# Nanobody variants against an Actinomycetes nicotinamide-nucleotide amidohydrolase family protein

The target was a nicotinamide-nucleotide amidohydrolase family protein from Actinomycetes.

Target sequence: MTTDPAAGAAPVTSPAAGLVSSLRERRLTIATAESLTAGLISAAIADVPGASAVLRGGLSAYATEVKRECLSISAELIERHGVISPECAEAMAYQSRVVFGADLAISATGVAGPDQQEGQPVGTVFIAVATAADLQTSRLDLSGSRRAIRLGTVEAALSLAHSVVAAMGKAAGGHSSVPSGDG

Starting nanobody, numbered sequentially along the chain: EVQLVESGGGLVQPGGSLRLSCAASGFTKFFKFPIGWVRRAPGKGEELVARIIPLVGETSYADSVKGRFTISADISKNTAYLQMNSLRVEDTAVYYCARAEILDASSIEDFDYWGQGTLVTVSS

Predicted structure:
Amino acid sequence: MTTDPAAGAAPVTSPAAGLVSSLRERRLTIATAESLTAGLISAAIADVPGASAVLRGGLSAYATEVKRECLSISAELIERHGVISPECAEAMAYQSRVVFGADLAISATGVAGPDQQEGQPVGTVFIAVATAADLQTSRLDLSGSRRAIRLGTVEAALSLAHSVVAAMGKAAGGHSSVPSGDG
Amino acid sequence: EVQLVESGGGLVQPGGSLRLSCAASGFTKFFKFPIGWVRRAPGKGEELVARIIPLVGETSYADSVKGRFTISADISKNTAYLQMNSLRVEDTAVYYCARAEILDASSIEDFDYWGQGTLVTVSS
């Protein structure tokens, strides 16, 4: 079909290699929920030798109704915030972590073009990472072709996940109990 | 400074209803993390009776209150609610609103911020 460069063609020093190495070292697993990238994040992880030990699976939640039906994202959230939003990215990551039984999940939703969507310009992307502890979200303002935006999203999402994994290992086990329950 | 302020407690007869409110302030991401209602009866330990993750609407309840209590949240008002129906004498307790800083909070020790509590008395 197309002669475009393959998605997930990441170099050896890419975020994917670092992420998989860190996940294996900490014995953690990861899943994905992808809209605009449509599986490219999962594929980039799978390209790394040893990924079978860490990648639980993923969902390409490309259509809005798939986000509702397969990831249980509420109609109210989508109506209030749209699918091009940090809230949708956060809900996608949260639900993917639950559905696939993973320690982490990455999500991505955004406008790859050529047309804007929900009043958001081409290149507007939200990525999120969910863990047992937190939801971390980043907004990207990417430029270039549809392919460049999707690939830039993959790199940013993997980098975010890698930074979360680095922080996550420090908090293994229970978090501190906060007293004052006698009010 | 973060705060949780409970209201809506009072005296009610068995079989009656009350609605508790928990108004939150100072939180930057209030609706992303679990909010719970914990009760302490005189001479008894604490019980997590209901929990909600407002972002996704996920709820859970202690067996002692299932079918009678409903937790909900109004994200626009930064407020969580506990609707208590079919109240029994054993529901008499001080009810505390609590909020966790982790997503997988499921037991009392997982909650980081606490209100001062509101008294519910169920008696004839």
């Amino acid at each position: 079909m197309t002669t475009d460069p393959a998605a997930g063609a990441a170099p050896v020093t890419s975020p994917a290699a670092g992420l998989v190495s860190s996940l294996r070292e900490r014995r953690l697993t990861i899943a994905t929920a992808e809209s605009l990238t449509a599986g490219l994040i999962s594929a980039a992880i799978a390209d790394v030798p040893g990924a079978s030990a860490v990648l639980r699976g993923g969902l390409s939640a490309y259509a809005t109704e798939v986000k509702r039906e397969c990831l249980s994202i509420s109609a109210e959230l989508i109506e209030r915030h749209g699918v091009i939003s940090p809230e949708c990215a956060e809900a996608m990551a949260y639900q993917s972590r639950v559905v696939f039984g993973a320690d982490l999940a990455i999500s991505a939703t955004g406008v790859a073009g050529p047309d804007q969507q929900e009043g958001q310009p081409v290149g507007t992307v939200f990525i999120a990472v969910a863990t047992a502890a937190d939801l971390q979200t980043s907004r990207l303002d990417l430029s270039g072709s549809r392919r460049a935006i999707r690939l830039g999203t993959v790199e940013a999402a993997l980098s975010l996940a890698h930074s979360v994994v680095a922080a996550m290992g420090k908090a293994a086990g229970g978090h501190s109990s906060v007293p004052s329950g006698d009010g | 400074e973060v705060q949780l302020v409970e209201s809506g407690g009072g005296l009610v007869q068995p079989g009656g209803s009350l609605r508790l409110s928990c108004a939150a302030s100072g939180f930057t991401k209030f609706f992303k993390f679990p909010i719970g209602w914990v009760r302490r009866a005189p001479g008894k330990g604490e019980e997590l009776v209901a929990r909600i993750i407002p972002l996704v609407g996920e709820t859970s309840y202690a067996d002692s209150v299932k079918g009678r209590f409903t937790i909900s949240a109004d994200i626009s008002k930064n407020t969580a609610y506990l609707q208590m129906n079919s109240l029994r004498v054993e529901d008499t307790a001080v009810y505390y609103c609590a909020r966790a800083e982790i997503l997988d909070a499921s037991s009392i020790e997982d909650f980081d911020y606490w209100g001062q509590g509101t008294l519910v008395t169920v008696s004839s």

All structures and binding effects described here were predicted by computation, and none was measured experimentally.

## D to F at position 104

Binding was examined for a variant with D to F at position 104, and the prediction was a large loss relative to the starting design, the initial baseline. In CDR3, D104 had formed a salt bridge with target R97 and met target A132 through packing and a backbone hydrogen bond. The variant could not be placed reliably, plausibly because phenylalanine offers bulk but no charge to pair with arginine.

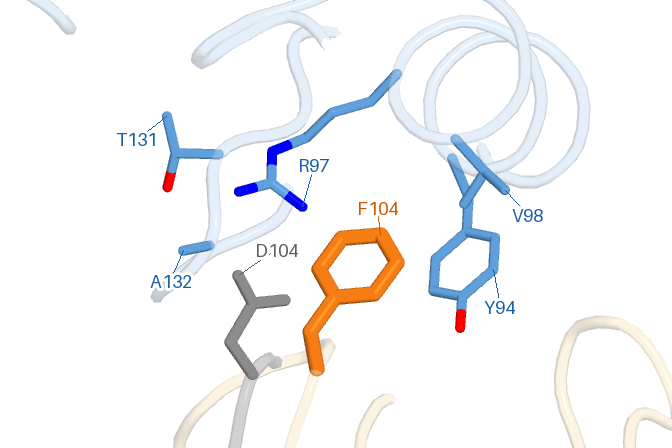
D to F at position 104, with the old side chain gray, the new one orange and target residues, including R97 and A132, blue. Throughout, dashed lines are the polar contacts of just the one model drawn; only those that persist from model to model count as bonds in the text.

## I to L at position 53 and L to D at position 103

Once I to L at position 53 and L to D at position 103 were introduced, the nanobody became a far weaker predicted binder. I53 in CDR2 had rested against target Y94, while L103 in CDR3 had lain against target D134 and L135, its backbone bonded to those of A132 and A133. No dependable binding arrangement emerged. An acid beside target D134 may have been repelled, although neither mutation was tested alone.

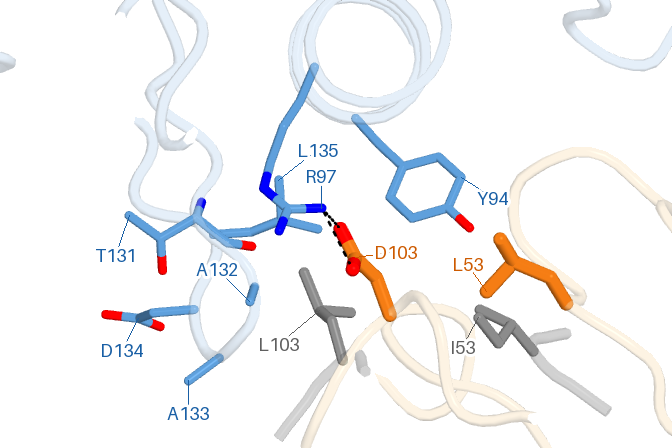
I to L at position 53 and L to D at position 103, near target Y94, D134 and L135.

## F to N at position 33 and D to V at position 104

Incorporating F to N at position 33 and D to V at position 104 sharply reduced predicted affinity. The mutations removed a CDR1 ring that had touched target D134 and the charge that had paired with target R97. The modelled complex was uncertain, and either change could have contributed.

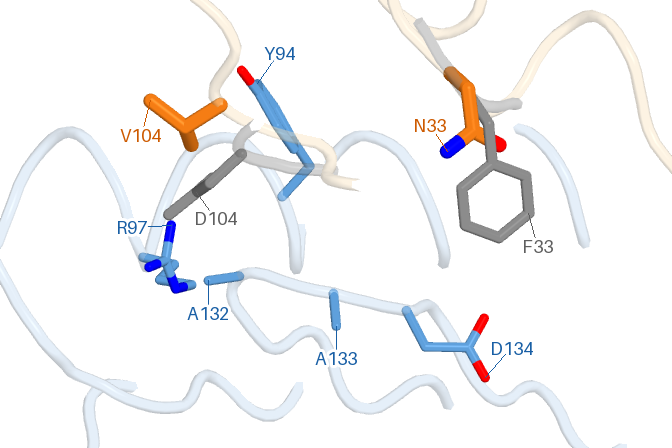
F to N at position 33 and D to V at position 104, near target R97 and D134.

## F to K at position 33 and E to D at position 58

Together, F to K at position 33 and E to D at position 58 rendered the nanobody more potent in predicted binding. K33 kept the contact with target D134 and added a salt bridge, a natural fit for an acidic loop residue. In CDR2, the shorter D58 retained the hydrogen bond to target Y94 and also packed against it, while binder L103 gained packing with target A133. The credit could not be divided, and both mutations entered the baseline.

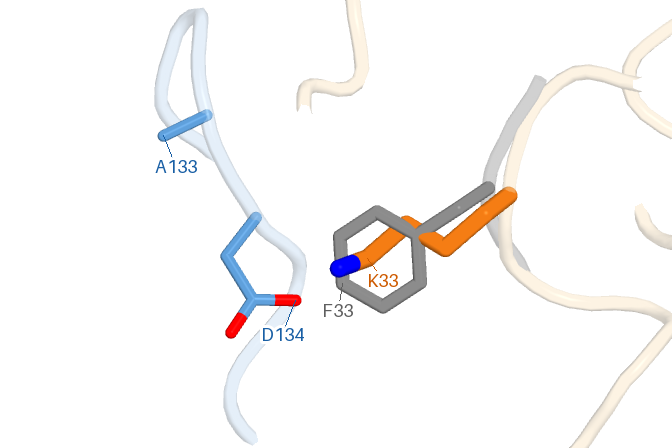
F to K at position 33, beside target A133 and D134.

## L to F at position 103 and D to G at position 112

For the variant with L to F at position 103 and D to G at position 112, the computed result was a loss of binding relative to the baseline. F103 still touched target Y94, A133 and L135 and also reached D134, but the nanobody shifted and the backbone hydrogen bond to target A133 disappeared. Position 112, also in CDR3, made no lasting contact in either form. The ring may have disturbed the backbone pairing, or glycine may have loosened the loop.

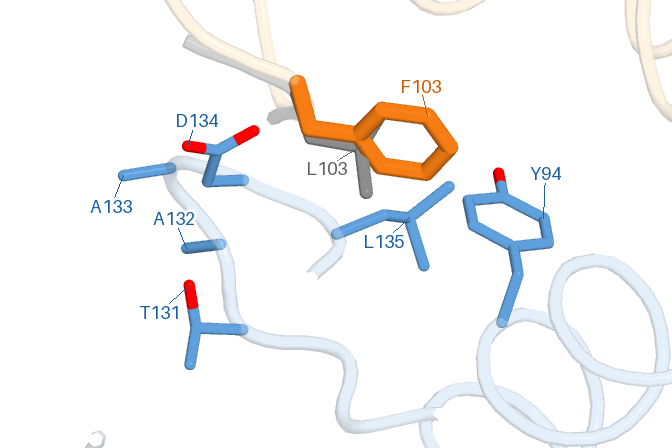
L to F at position 103, with target Y94 and T131 through L135.

## E to D at position 101 and S to Y at position 106

With E to D at position 101 and S to Y at position 106 in place, the nanobody became a tighter predicted binder. Residue 101 only grazed target A133 before and after, and residue 106 had no persistent partner on the target, so the contacts did not explain the gain. Both CDR3 mutations were carried forward.

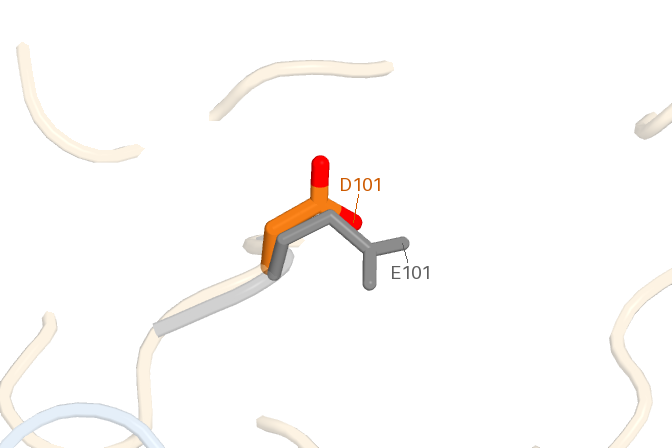
E to D at position 101, with no target residue near enough to be drawn.

## L to Y at position 55 and D to S at position 104

Incorporating L to Y at position 55 and D to S at position 104 greatly lowered computed affinity. L55 in CDR2 had nestled against the target's helical residues L77, E87 and E90, and D104 had paired with target R97. The variant had no credible docked position. Tyrosine may have crowded the helical surface, and serine could not preserve the salt bridge, but their effects were not separated.

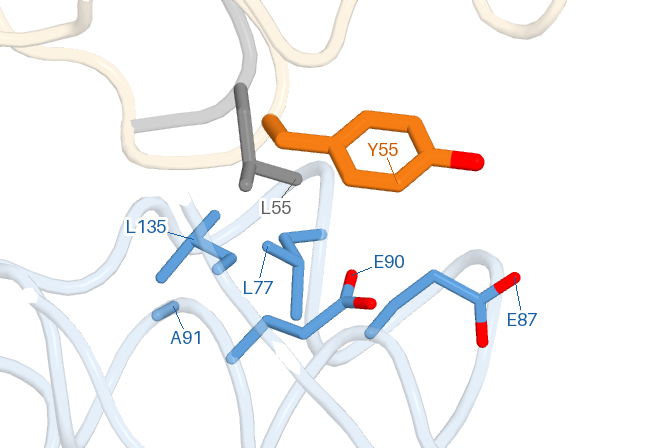
L to Y at position 55, near target L77, E87, E90 and A91.

## F to Y at position 31

F to Y at position 31 made the nanobody a stronger predicted binder than the baseline. F31 in CDR1 had lacked a stable contact, whereas Y31 lay against target E87 and E90 and hydrogen-bonded to E90, presumably through its added hydroxyl.

The nanobody also repositioned. Its K32 exchanged a salt bridge with target E90 for one with D134, and gained packing against target L135 and a hydrogen bond to that residue's backbone. The benefit may therefore have come partly from the rearranged neighbour. Y31 joined the baseline.

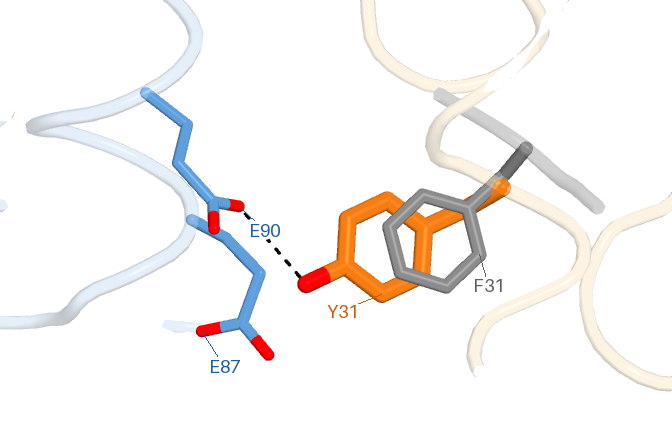
F to Y at position 31, beside target E87 and E90.

## L to V at position 55 and D to E at position 58

Binding was assessed for L to V at position 55 combined with D to E at position 58, and a large loss was predicted. L55 had spanned target L77, E87, E90 and A91, but in the shifted complex the shorter valine reached only E87. E58 preserved both the hydrogen bond and the packing with target Y94. This pointed to lost packing at position 55, without excluding a cost from the longer acid.

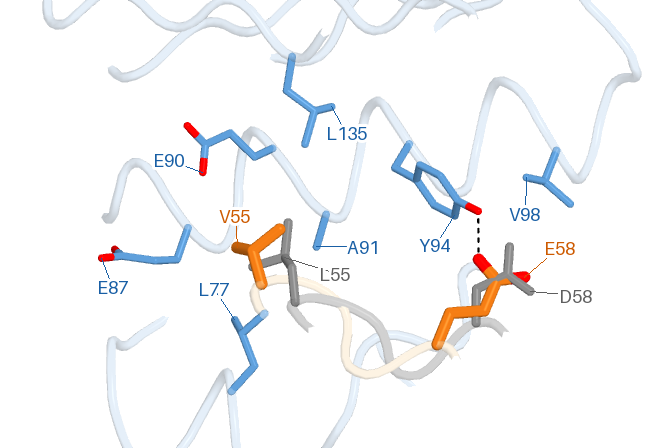
L to V at position 55 and D to E at position 58, near target L77, E87, E90, A91 and Y94.

## D to S at position 58

Once D to S at position 58 was introduced, predicted binding was neither appreciably tighter nor weaker. The nanobody moved, and serine merely brushed target Y94, without the hydrogen bond that aspartate had made. That bond thus appeared dispensable, although the baseline kept D58.

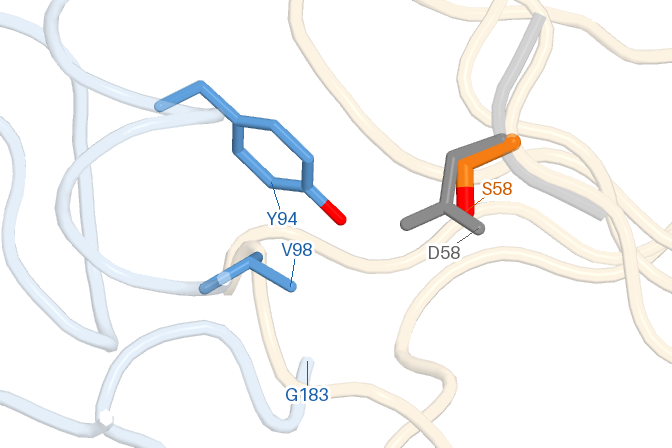
D to S at position 58, near target Y94, V98 and G183.

## T to N at position 59

Incorporating T to N at position 59 left expected affinity essentially unaltered. The binding orientation changed, but neither polar side chain engaged the target consistently, suggesting a peripheral role for this CDR2 position. T59 was retained.

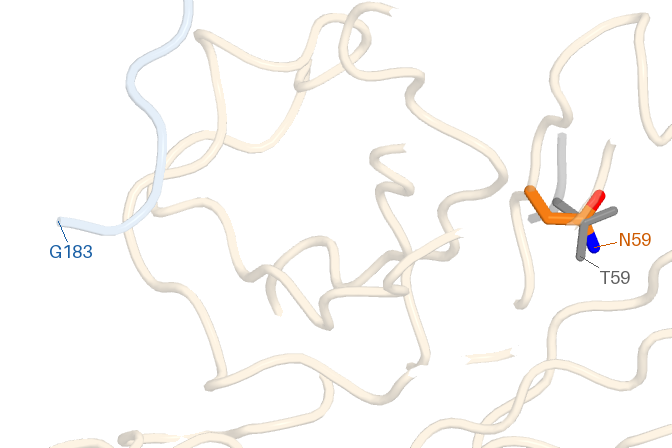
T to N at position 59, with target G183.

## D to V at position 104

On its own, D to V at position 104 rendered the nanobody far less potent in modelled binding. Valine maintained the packing and backbone hydrogen bond with target A132 but lost the salt bridge to target R97. The charge pair was therefore the likeliest reason that aspartate mattered, consistent with the earlier variants that replaced it.

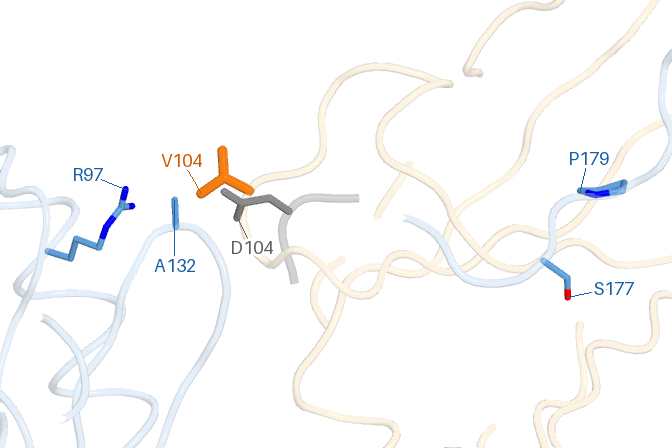
D to V at position 104, near target R97 and A132.

## D to Q at position 58

When binding was computed for D to Q at position 58, the result was approximate parity with the baseline. Glutamine gave up the hydrogen bond and close packing with target Y94, leaving only marginal contact. As with serine, a neutral polar residue seemed sufficient, and the baseline stayed unchanged.

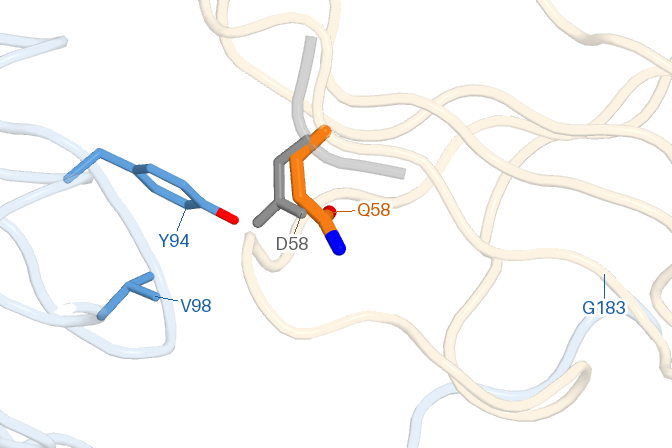
D to Q at position 58, near target Y94, V98 and G183.

## L to W at position 55 and D to N at position 104

After L to W at position 55 and D to N at position 104 were introduced, the nanobody became a much weaker predicted binder. Its placement on the target was too uncertain to assign contacts. Asparagine resembles aspartate in shape but lacks the charge that paired with target R97, and tryptophan may have been too large for leucine's site against target L77, E87, E90 and A91. Neither effect was isolated.

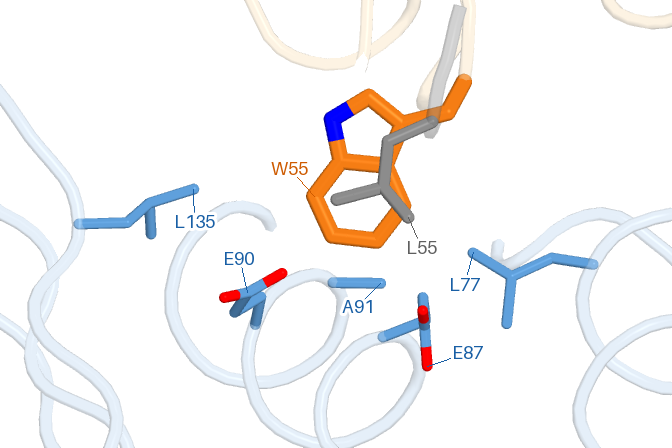
L to W at position 55, near target L77, E87, E90 and A91.

## D to F at position 58

Incorporating D to F at position 58 severely reduced predicted affinity. Phenylalanine lost the hydrogen bond to target Y94 and scarcely met its ring. Serine and glutamine had lost the same interactions without evident cost, so these contacts did not account for the result. A bulky hydrophobic ring may have been poorly accommodated where polar side chains were tolerated.

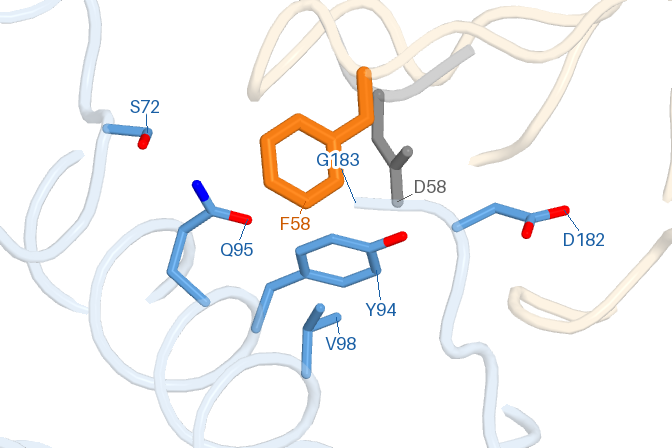
D to F at position 58, near target Y94, Q95, V98 and D182.

## The resulting design and the target's preferences

The best design overall carried F to Y at position 31, F to K at position 33, E to D at position 58, E to D at position 101 and S to Y at position 106. It was predicted to bind far better than the start, and its interface was modelled with confidence.

Final sequence: EVQLVESGGGLVQPGGSLRLSCAASGFTKFYKKPIGWVRRAPGKGEELVARIIPLVGDTSYADSVKGRFTISADISKNTAYLQMNSLRVEDTAVYYCARADILDAYSIEDFDYWGQGTLVTVSS

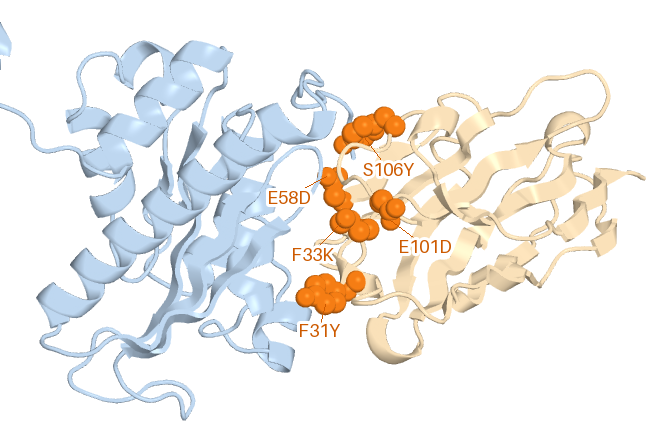
The whole final complex, with the target pale blue, the nanobody pale orange and side chains that differ from the start as orange spheres.

The predictions most consistently favored aspartate at binder position 104, opposite target R97, since every variant replacing it fared far worse. Beside it, they favored leucine at position 103, whose backbone paired with target A132 and A133 while I102 rested on A133. Variants with an acid or an aromatic ring at position 103 did worse, although each carried a second mutation.

In CDR1, the predictions favored partners for the target's acids: tyrosine at position 31 to hydrogen-bond with E90, and lysines at positions 32 and 33 to pair with D134. Of these, only the tyrosine was tested alone. In CDR2, the aliphatic I53, L55 and V56 covered the target's helical surface around L77, A91 and Y94. Leucine appeared to be the preferred size at position 55, though every alternative came with another change. D101 and Y106 in CDR3 were favored as a pair, for reasons the contacts did not reveal.

Position 58 accepted aspartate, serine or glutamine about equally. The predictions argued against phenylalanine there, against removing the charge at position 104 and, more tentatively, against replacing either leucine at positions 55 and 103.